The target is a plasmid stabilization system protein from Oscillospiraceae.

Target sequence: MDYRIRYLPVSRQNLDDILKYFSGFYPGTLLRFVMDQRQCIDNLRTQPLMYSVYADFPVYRHIPVGDYIVFYVVNESNRTVEIHRILNGKQNVQSILDKDIV

Starting antibody Fv, numbered sequentially along each chain: VH: QVQLVQSGAEVRKPGASVTVSCKTSGYNFLDGFIVWVRQAPGQGLEWMGVIIVVYDKAYFAQKFKGRVTLTRDTSTSTVFMELSSLRSDDTAIYYCARHIESPDRYDVTATLAFWGQGTLVTVSS VL: DIVMTQSPLSLPVTPGEAASISCRSSQSLLFSDGKSKLDWYLQKPGQSPQLLIYLASNRYTGVPHRFSGSGSGTEFTLKISRVEAEDVGVYYCMQNFRGYTFGQGTKVEIK

A model of the two together, with the target as the first chain:
Amino acid sequence: MDYRIRYLPVSRQNLDDILKYFSGFYPGTLLRFVMDQRQCIDNLRTQPLMYSVYADFPVYRHIPVGDYIVFYVVNESNRTVEIHRILNGKQNVQSILDKDIV
Amino acid sequence: QVQLVQSGAEVRKPGASVTVSCKTSGYNFLDGFIVWVRQAPGQGLEWMGVIIVVYDKAYFAQKFKGRVTLTRDTSTSTVFMELSSLRSDDTAIYYCARHIESPDRYDVTATLAFWGQGTLVTVSS
Amino acid sequence: DIVMTQSPLSLPVTPGEAASISCRSSQSLLFSDGKSKLDWYLQKPGQSPQLLIYLASNRYTGVPHRFSGSGSGTEFTLKISRVEAEDVGVYYCMQNFRGYTFGQGTKVEIK
């Protein structure tokens, strides 16, 4: 059975912000991001462990998509891939992820 | 293989609204986006807007903001363009179009390789 | 907004003759990937537009080799080495660097 994909609310907001940033300015970049991000997320349905652990925060696995990084966690108890954050690699990733970890 | 089939011609009075549908086939409906372009009689091509199908998000040319709504129905693989507050100068052929399928995913382009057959909308007083 | 300017707007040709259509953009279309975001389309009488050239110089699948695109940045050219009767119609350049903008069109006719 395939894993379910669940976007945490903050990751959905991250995605919306990225889409707004590209909208109307760079349609080729927007299209590439949408298609690449979808392909990578779709791969997780059957291969949730396909992408490597993020060394600085090993609770997360990570997917580079263009200039962005998708951070996710595999929850085996309910067979769900949880999308936690989608961040630009130039942002203060460590500070942001520090706040997410309890 | 990729096909975009549009709804039939429409006639409307000024002030009314019209909806044109674009039914897609031959690819995964959620992949990428659909662009809307119109052409008034004897005139050139004019971009109206784009819908990112998977996220149900739409963006519009400045000229059309406030009058155009783009929606989709995933169960029928169909995109809808609604133009409101119609004027006589909205008489045009309306096209939906889809981007090129590139084998090299690193090609950054929004090239429009697949076009619907067009829908004539006539607005007459 | 990026303005796309085509010339000529009307181009009568004799079959077998070469044709050249220019397209100028008000801003550079050269993106950080080294490619110019400029397409060429042909709209034959009574038909939807069809893609000819993308990324300035790439011929789309099934497009005859007599069509070629060139240029970069702000100036682009579509050439037809030997015009055939089936080539009549209106040719549009379109930028997809920032939003979408079509040129005014060049009507190619057999004289």

All structures and binding outcomes described here come from computation, not from experimental measurement.

## Step 1: Heavy-chain 59 and light-chain 100

Changing heavy-chain tyrosine 59 to histidine and light-chain tyrosine 100 to phenylalanine is predicted to weaken binding relative to the incumbent, the best design so far. The tyrosines rested against target Ser23 and Pro27, respectively. The variant cannot be placed reliably, so the cause is unclear, and the starting design stays.

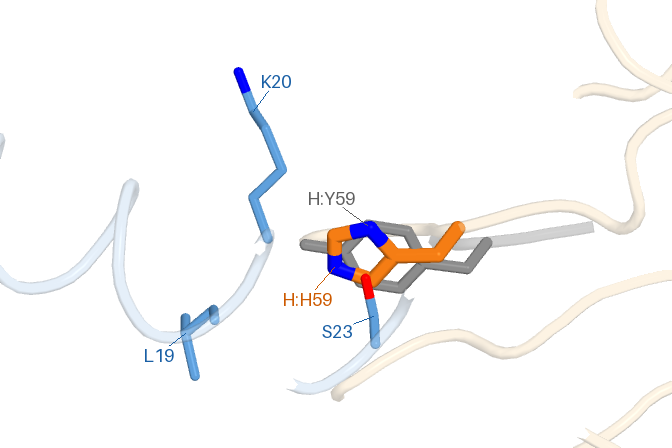
Heavy-chain tyrosine 59 to histidine near target Leu19, Lys20 and Ser23, with the old side chain gray, the new orange and the target blue. Dashes in these pictures mark polar contacts in a single prediction; the text counts only contacts that most of the models share.

## Step 2: Heavy-chain 33 and 54

Two heavy-chain substitutions, phenylalanine 33 to leucine and valine 54 to leucine, are together expected to help. In CDR-H1, Leu33 touches target Leu30 as well as Leu31, while in CDR-H2 the longer Leu54 keeps target Arg38 and reaches Ile41. Both plausibly fit the hydrophobic helical surface better, though their contributions cannot be separated. Both are carried forward.

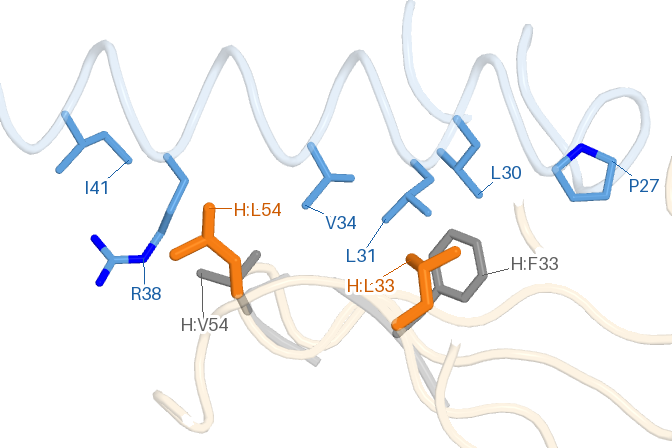
Heavy-chain phenylalanine 33 to leucine and valine 54 to leucine, with target Leu30, Leu31, Arg38 and Ile41.

## Step 3: Heavy-chain 52 and 108

Heavy-chain isoleucine 52 to valine, with valine 108 to isoleucine, is predicted to strengthen binding. Val52 retains target Leu30 and Val34, and Ile108 in CDR-H3 keeps Leu31 and Arg32 but loses Met35. These contacts hardly explain the gain, which may come from adjustments elsewhere: heavy-chain Tyr55 now touches and hydrogen-bonds to target Tyr7. This design becomes the incumbent.

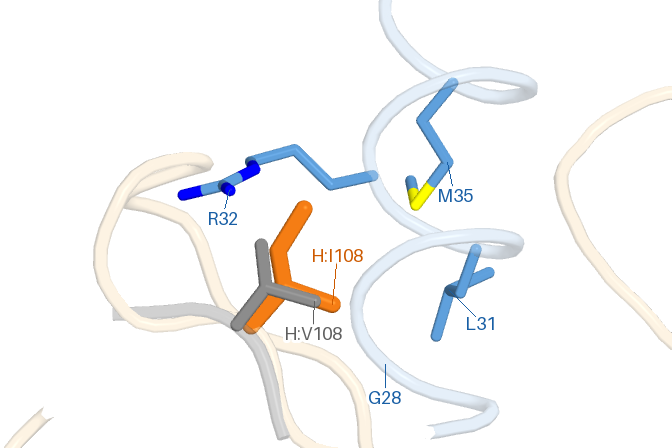
Heavy-chain valine 108 to isoleucine beside target Leu31, Arg32 and Met35.

## Step 4: Heavy-chain 57

Substituting heavy-chain lysine 57 to glutamate is expected to hurt severely. This CDR-H2 lysine lay against target Asp16 and Leu19 and formed a salt bridge with Asp16. Glutamate instead brings a negative charge close to the aspartate, probably turning attraction into repulsion. Heavy-chain Tyr55 also loses its hydrogen bond to target Tyr7. The lysine is retained.

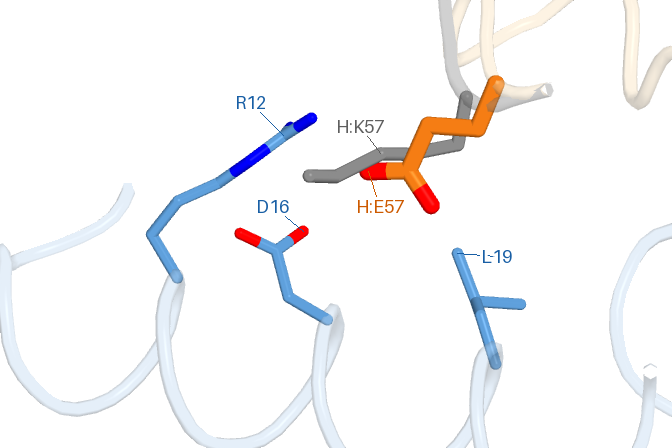
Heavy-chain lysine 57 to glutamate near target Arg12, Asp16 and Leu19.

## Step 5: Heavy-chain 105 and 108

Heavy-chain arginine 105 to leucine and isoleucine 108 to proline are jointly predicted to weaken binding greatly. Arg105 formed a salt bridge with target Asp36, whereas leucine finds no stable partner. Pro108 keeps target Leu31 and Arg32 and adds Gly28, but its ring constrains the backbone. Lost charge pairing, a reshaped CDR-H3 or both could be responsible, and the incumbent stands.

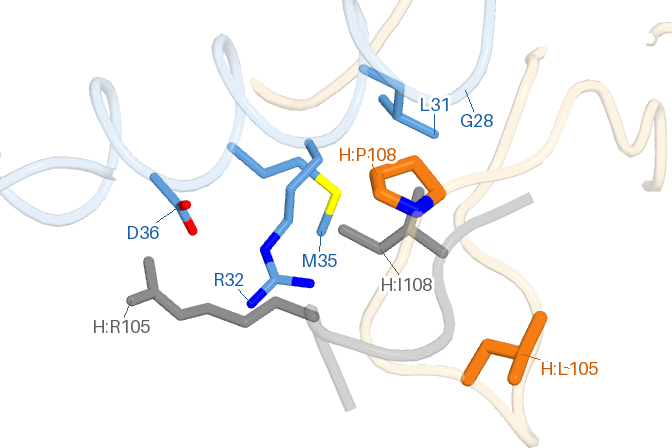
Heavy-chain arginine 105 to leucine and isoleucine 108 to proline, with target Gly28, Leu31, Arg32 and Asp36.

## Step 6: Light-chain 97

Light-chain phenylalanine 97 to alanine is expected to hurt a great deal. The phenylalanine only grazed target Phe25, Tyr26 and Pro27, and alanine still brushes the last two, so direct contact explains little. The ring may instead support CDR-L3 and its neighbors, since light-chain Lys37 loses its hydrogen bond to target Tyr26. Phe97 stays.

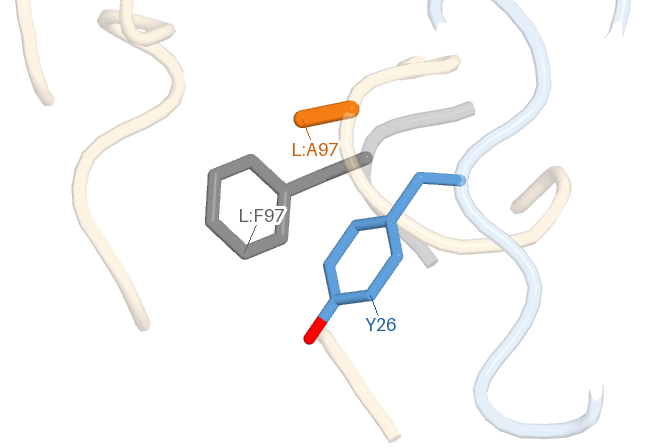
Light-chain phenylalanine 97 to alanine beside target Tyr26.

## Step 7: Heavy-chain 31 and 55

Combining heavy-chain aspartate 31 to glutamine with tyrosine 55 to phenylalanine is predicted to weaken binding sharply. Neutral Gln31 gives up a salt bridge with target Arg38 and touches Met35 instead. Phe55 still lies against target Leu15, Leu19 and Gln37, but without the hydroxyl it lacks the hydrogen bonds to Tyr7, Gln37 and the Arg12 backbone. Either polar loss could account for the decline, and neither substitution is kept.

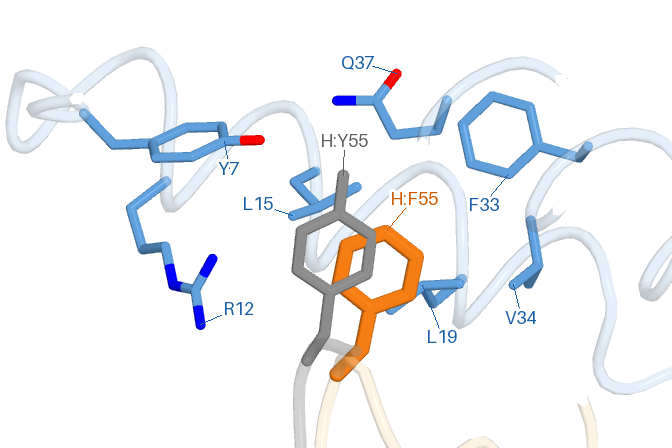
Heavy-chain tyrosine 55 to phenylalanine among target Tyr7, Arg12, Leu15, Leu19 and Gln37.

## Step 8: Heavy-chain 55

On its own, heavy-chain tyrosine 55 to leucine is expected to hurt badly. Leucine preserves contact with target Leu15 and Leu19, but loses Tyr7, Gln37 and the tyrosine's hydrogen bonds. Read alongside the phenylalanine variant, this suggests that hydrophobicity is not enough: the site seems to need a ring that delivers a hydroxyl to polar partners. The incumbent is unchanged.

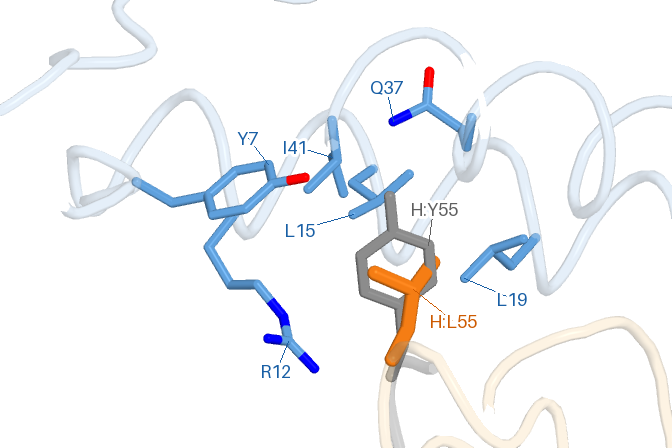
Heavy-chain tyrosine 55 to leucine among target Tyr7, Leu15, Leu19 and Gln37.

## Step 9: Light-chain 96

Light-chain asparagine 96 to leucine is predicted to strengthen binding. The asparagine, in CDR-L3, only skimmed target Tyr26 and Pro27, whereas leucine settles against Tyr26, whose aromatic ring probably suits a nonpolar neighbor. New hydrogen bonds also join heavy-chain Thr109 to target Tyr26, heavy-chain Asn28 to target Arg38, and the backbones of light-chain Gly99 and target Phe25. Leu96 enters the incumbent.

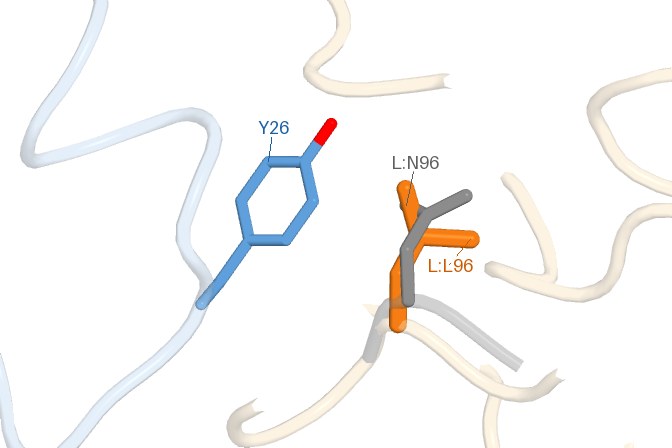
Light-chain asparagine 96 to leucine beside target Tyr26.

## Step 10: Heavy-chain 105 and light-chain 96

Heavy-chain arginine 105 to tyrosine, paired with light-chain leucine 96 to asparagine, is expected to hurt considerably. Tyr105 retains a backbone hydrogen bond with target Arg32, but replaces the Asp36 salt bridge with a hydrogen bond that is probably weaker. Asn96 loses target Tyr26. Because this undoes the previous gain, the tyrosine cannot take all the blame. Both are discarded.

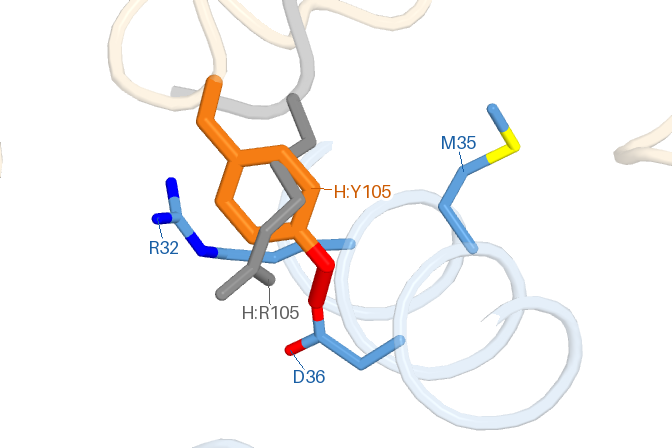
Heavy-chain arginine 105 to tyrosine near target Arg32, Met35 and Asp36.

## Step 11: Heavy-chain 33 and 59

With heavy-chain leucine 33 to valine and tyrosine 59 to glutamine, binding is predicted to weaken greatly. The shorter Val33 holds target Leu31 but no longer reaches Leu30. Gln59 touches the same target residues as the tyrosine, Leu19, Lys20 and Ser23, though without a broad aromatic face. Poorer packing at either site may contribute, and the incumbent remains.

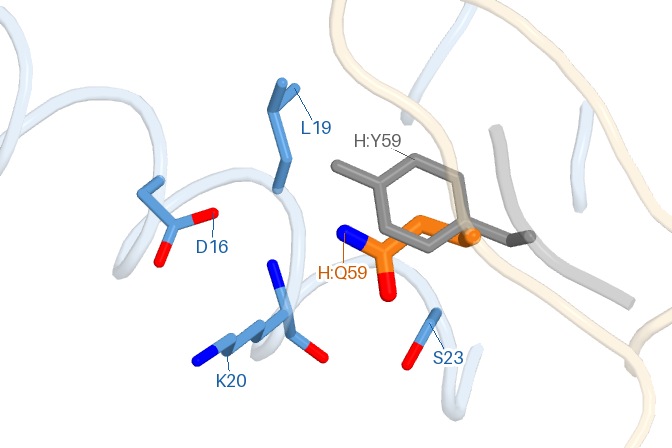
Heavy-chain tyrosine 59 to glutamine near target Leu19, Lys20 and Ser23.

## Step 12: Heavy-chain 33 and light-chain 96

Heavy-chain leucine 33 to isoleucine and light-chain leucine 96 to asparagine are together expected to hurt substantially. Leu33 contacted target Leu30 and Leu31, and Leu96 contacted Tyr26, but the variant has no trustworthy arrangement to compare. Isoleucine branches nearer the backbone and may fit less well, although restoring Asn96 is already unfavorable. Both leucines stay.

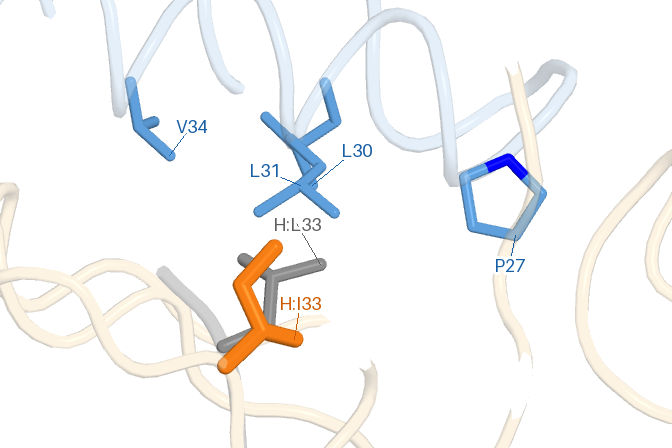
Heavy-chain leucine 33 to isoleucine, laid onto the incumbent's pose near target Leu30, Leu31 and Val34.

## Step 13: Heavy-chain 30 and 59

Changing heavy-chain leucine 30 to valine and tyrosine 59 to glutamine is predicted to weaken binding. Val30 still touches target Arg38. Gln59 keeps target Ser23 and hydrogen-bonds to the Leu19 backbone, but stops packing against Leu19 and Lys20. Heavy-chain Tyr55 also loses its hydrogen bonds to target Tyr7 and Arg12, so the cost may extend along CDR-H2. Neither substitution is adopted.

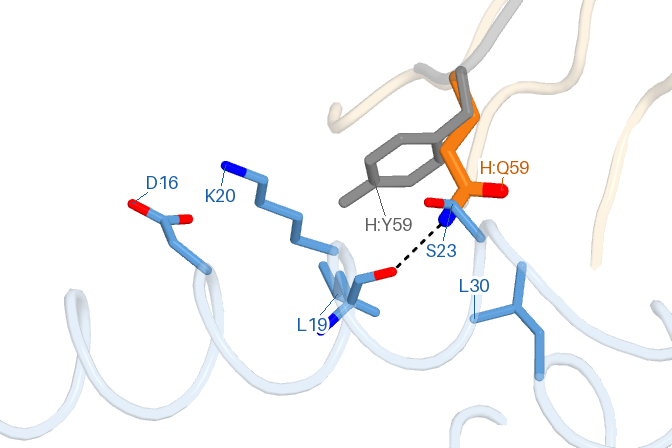
Heavy-chain tyrosine 59 to glutamine with target Leu19, Lys20, Ser23 and Leu30.

## Step 14: Heavy-chain 28 and 109

Heavy-chain asparagine 28 to serine, with threonine 109 to valine, is expected to make little difference. Serine preserves the hydrogen bond to target Arg38. Valine, lacking threonine's hydroxyl, loses the one to target Tyr26 and makes only glancing contact. That bond appears dispensable, unless something offsets it, such as the new contact between heavy-chain Ile108 and target Met35. The incumbent is retained.

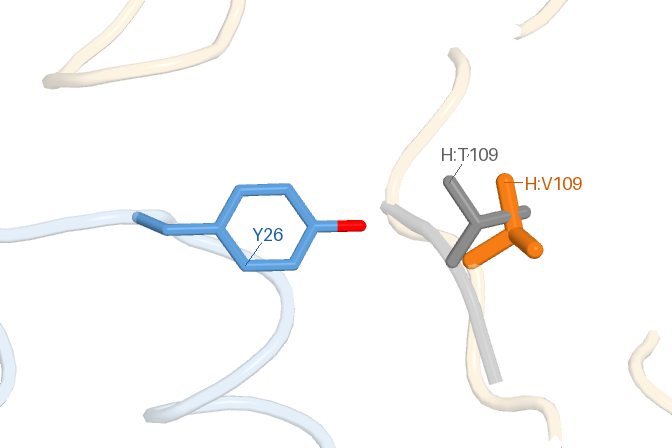
Heavy-chain threonine 109 to valine beside target Tyr26.

## Step 15: Heavy-chain 33 and light-chain 37

Heavy-chain leucine 33 to tyrosine and light-chain lysine 37 to valine are predicted to weaken binding drastically. The variant's placement is too uncertain to assign contacts. Tyrosine might crowd target Leu30 and Leu31, where the leucine fitted, and valine cannot reproduce the CDR-L1 lysine's hydrogen bond to target Tyr26. Both are set aside.

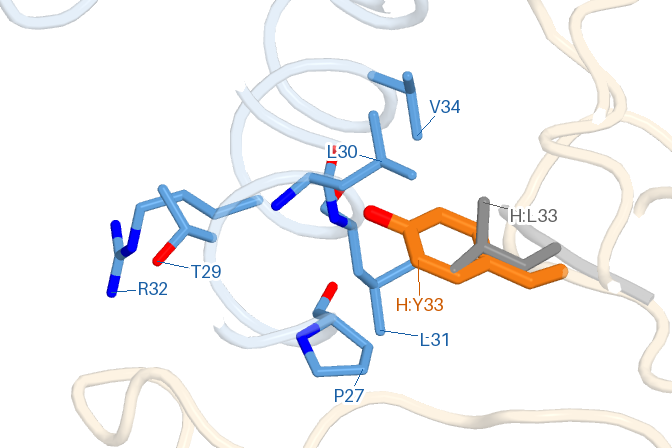
Heavy-chain leucine 33 to tyrosine, laid onto the incumbent's pose near target Leu30, Leu31 and Val34.

## The resulting design and the target's preferences

The best design is the incumbent from step 9, carrying heavy-chain Leu33, Val52, Leu54 and Ile108 and light-chain Leu96. Its interface is modelled with confidence, and it is predicted to bind far more strongly than the starting design.

Final sequence: VH: QVQLVQSGAEVRKPGASVTVSCKTSGYNFLDGLIVWVRQAPGQGLEWMGVIVVLYDKAYFAQKFKGRVTLTRDTSTSTVFMELSSLRSDDTAIYYCARHIESPDRYDITATLAFWGQGTLVTVSS VL: DIVMTQSPLSLPVTPGEAASISCRSSQSLLFSDGKSKLDWYLQKPGQSPQLLIYLASNRYTGVPHRFSGSGSGTEFTLKISRVEAEDVGVYYCMQLFRGYTFGQGTKVEIK

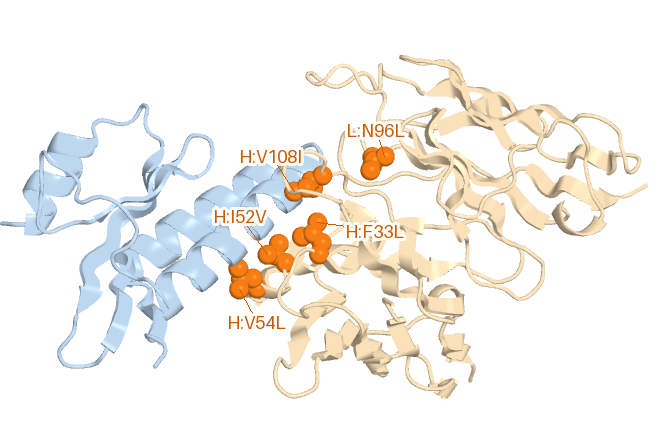
The final complex, with the target pale blue, the binder pale orange and side chains that differ from the start as orange spheres.

The predictions favor medium-sized aliphatic side chains along the target's helical face: heavy-chain Leu33 and Val52 around target Leu30, Leu31 and Val34, heavy-chain Leu54 reaching target Ile41, and heavy-chain Ile108 against target Leu31 and Arg32. These preferences all rest on paired substitutions.

Single substitutions give firmer guidance. Heavy-chain 55 favors tyrosine, which combines packing on target Leu15 and Leu19 with hydrogen bonding, and heavy-chain 57 favors lysine opposite target Asp16. At the target's Tyr26 loop, light-chain 96 favors leucine, and light-chain 97 prefers phenylalanine to alanine.

With less certainty, the predictions support keeping heavy-chain Asp31 opposite target Arg38, heavy-chain Arg105 opposite target Asp36, heavy-chain Tyr59 along target Leu19 to Ser23, and light-chain Lys37 beside target Tyr26. Heavy-chain 28 and 109 seem more tolerant. The changes to avoid are those that break salt bridges, place an acid beside target Asp16, remove the ring or hydroxyl of heavy-chain Tyr55, or put aromatic or β-branched side chains at heavy-chain 33.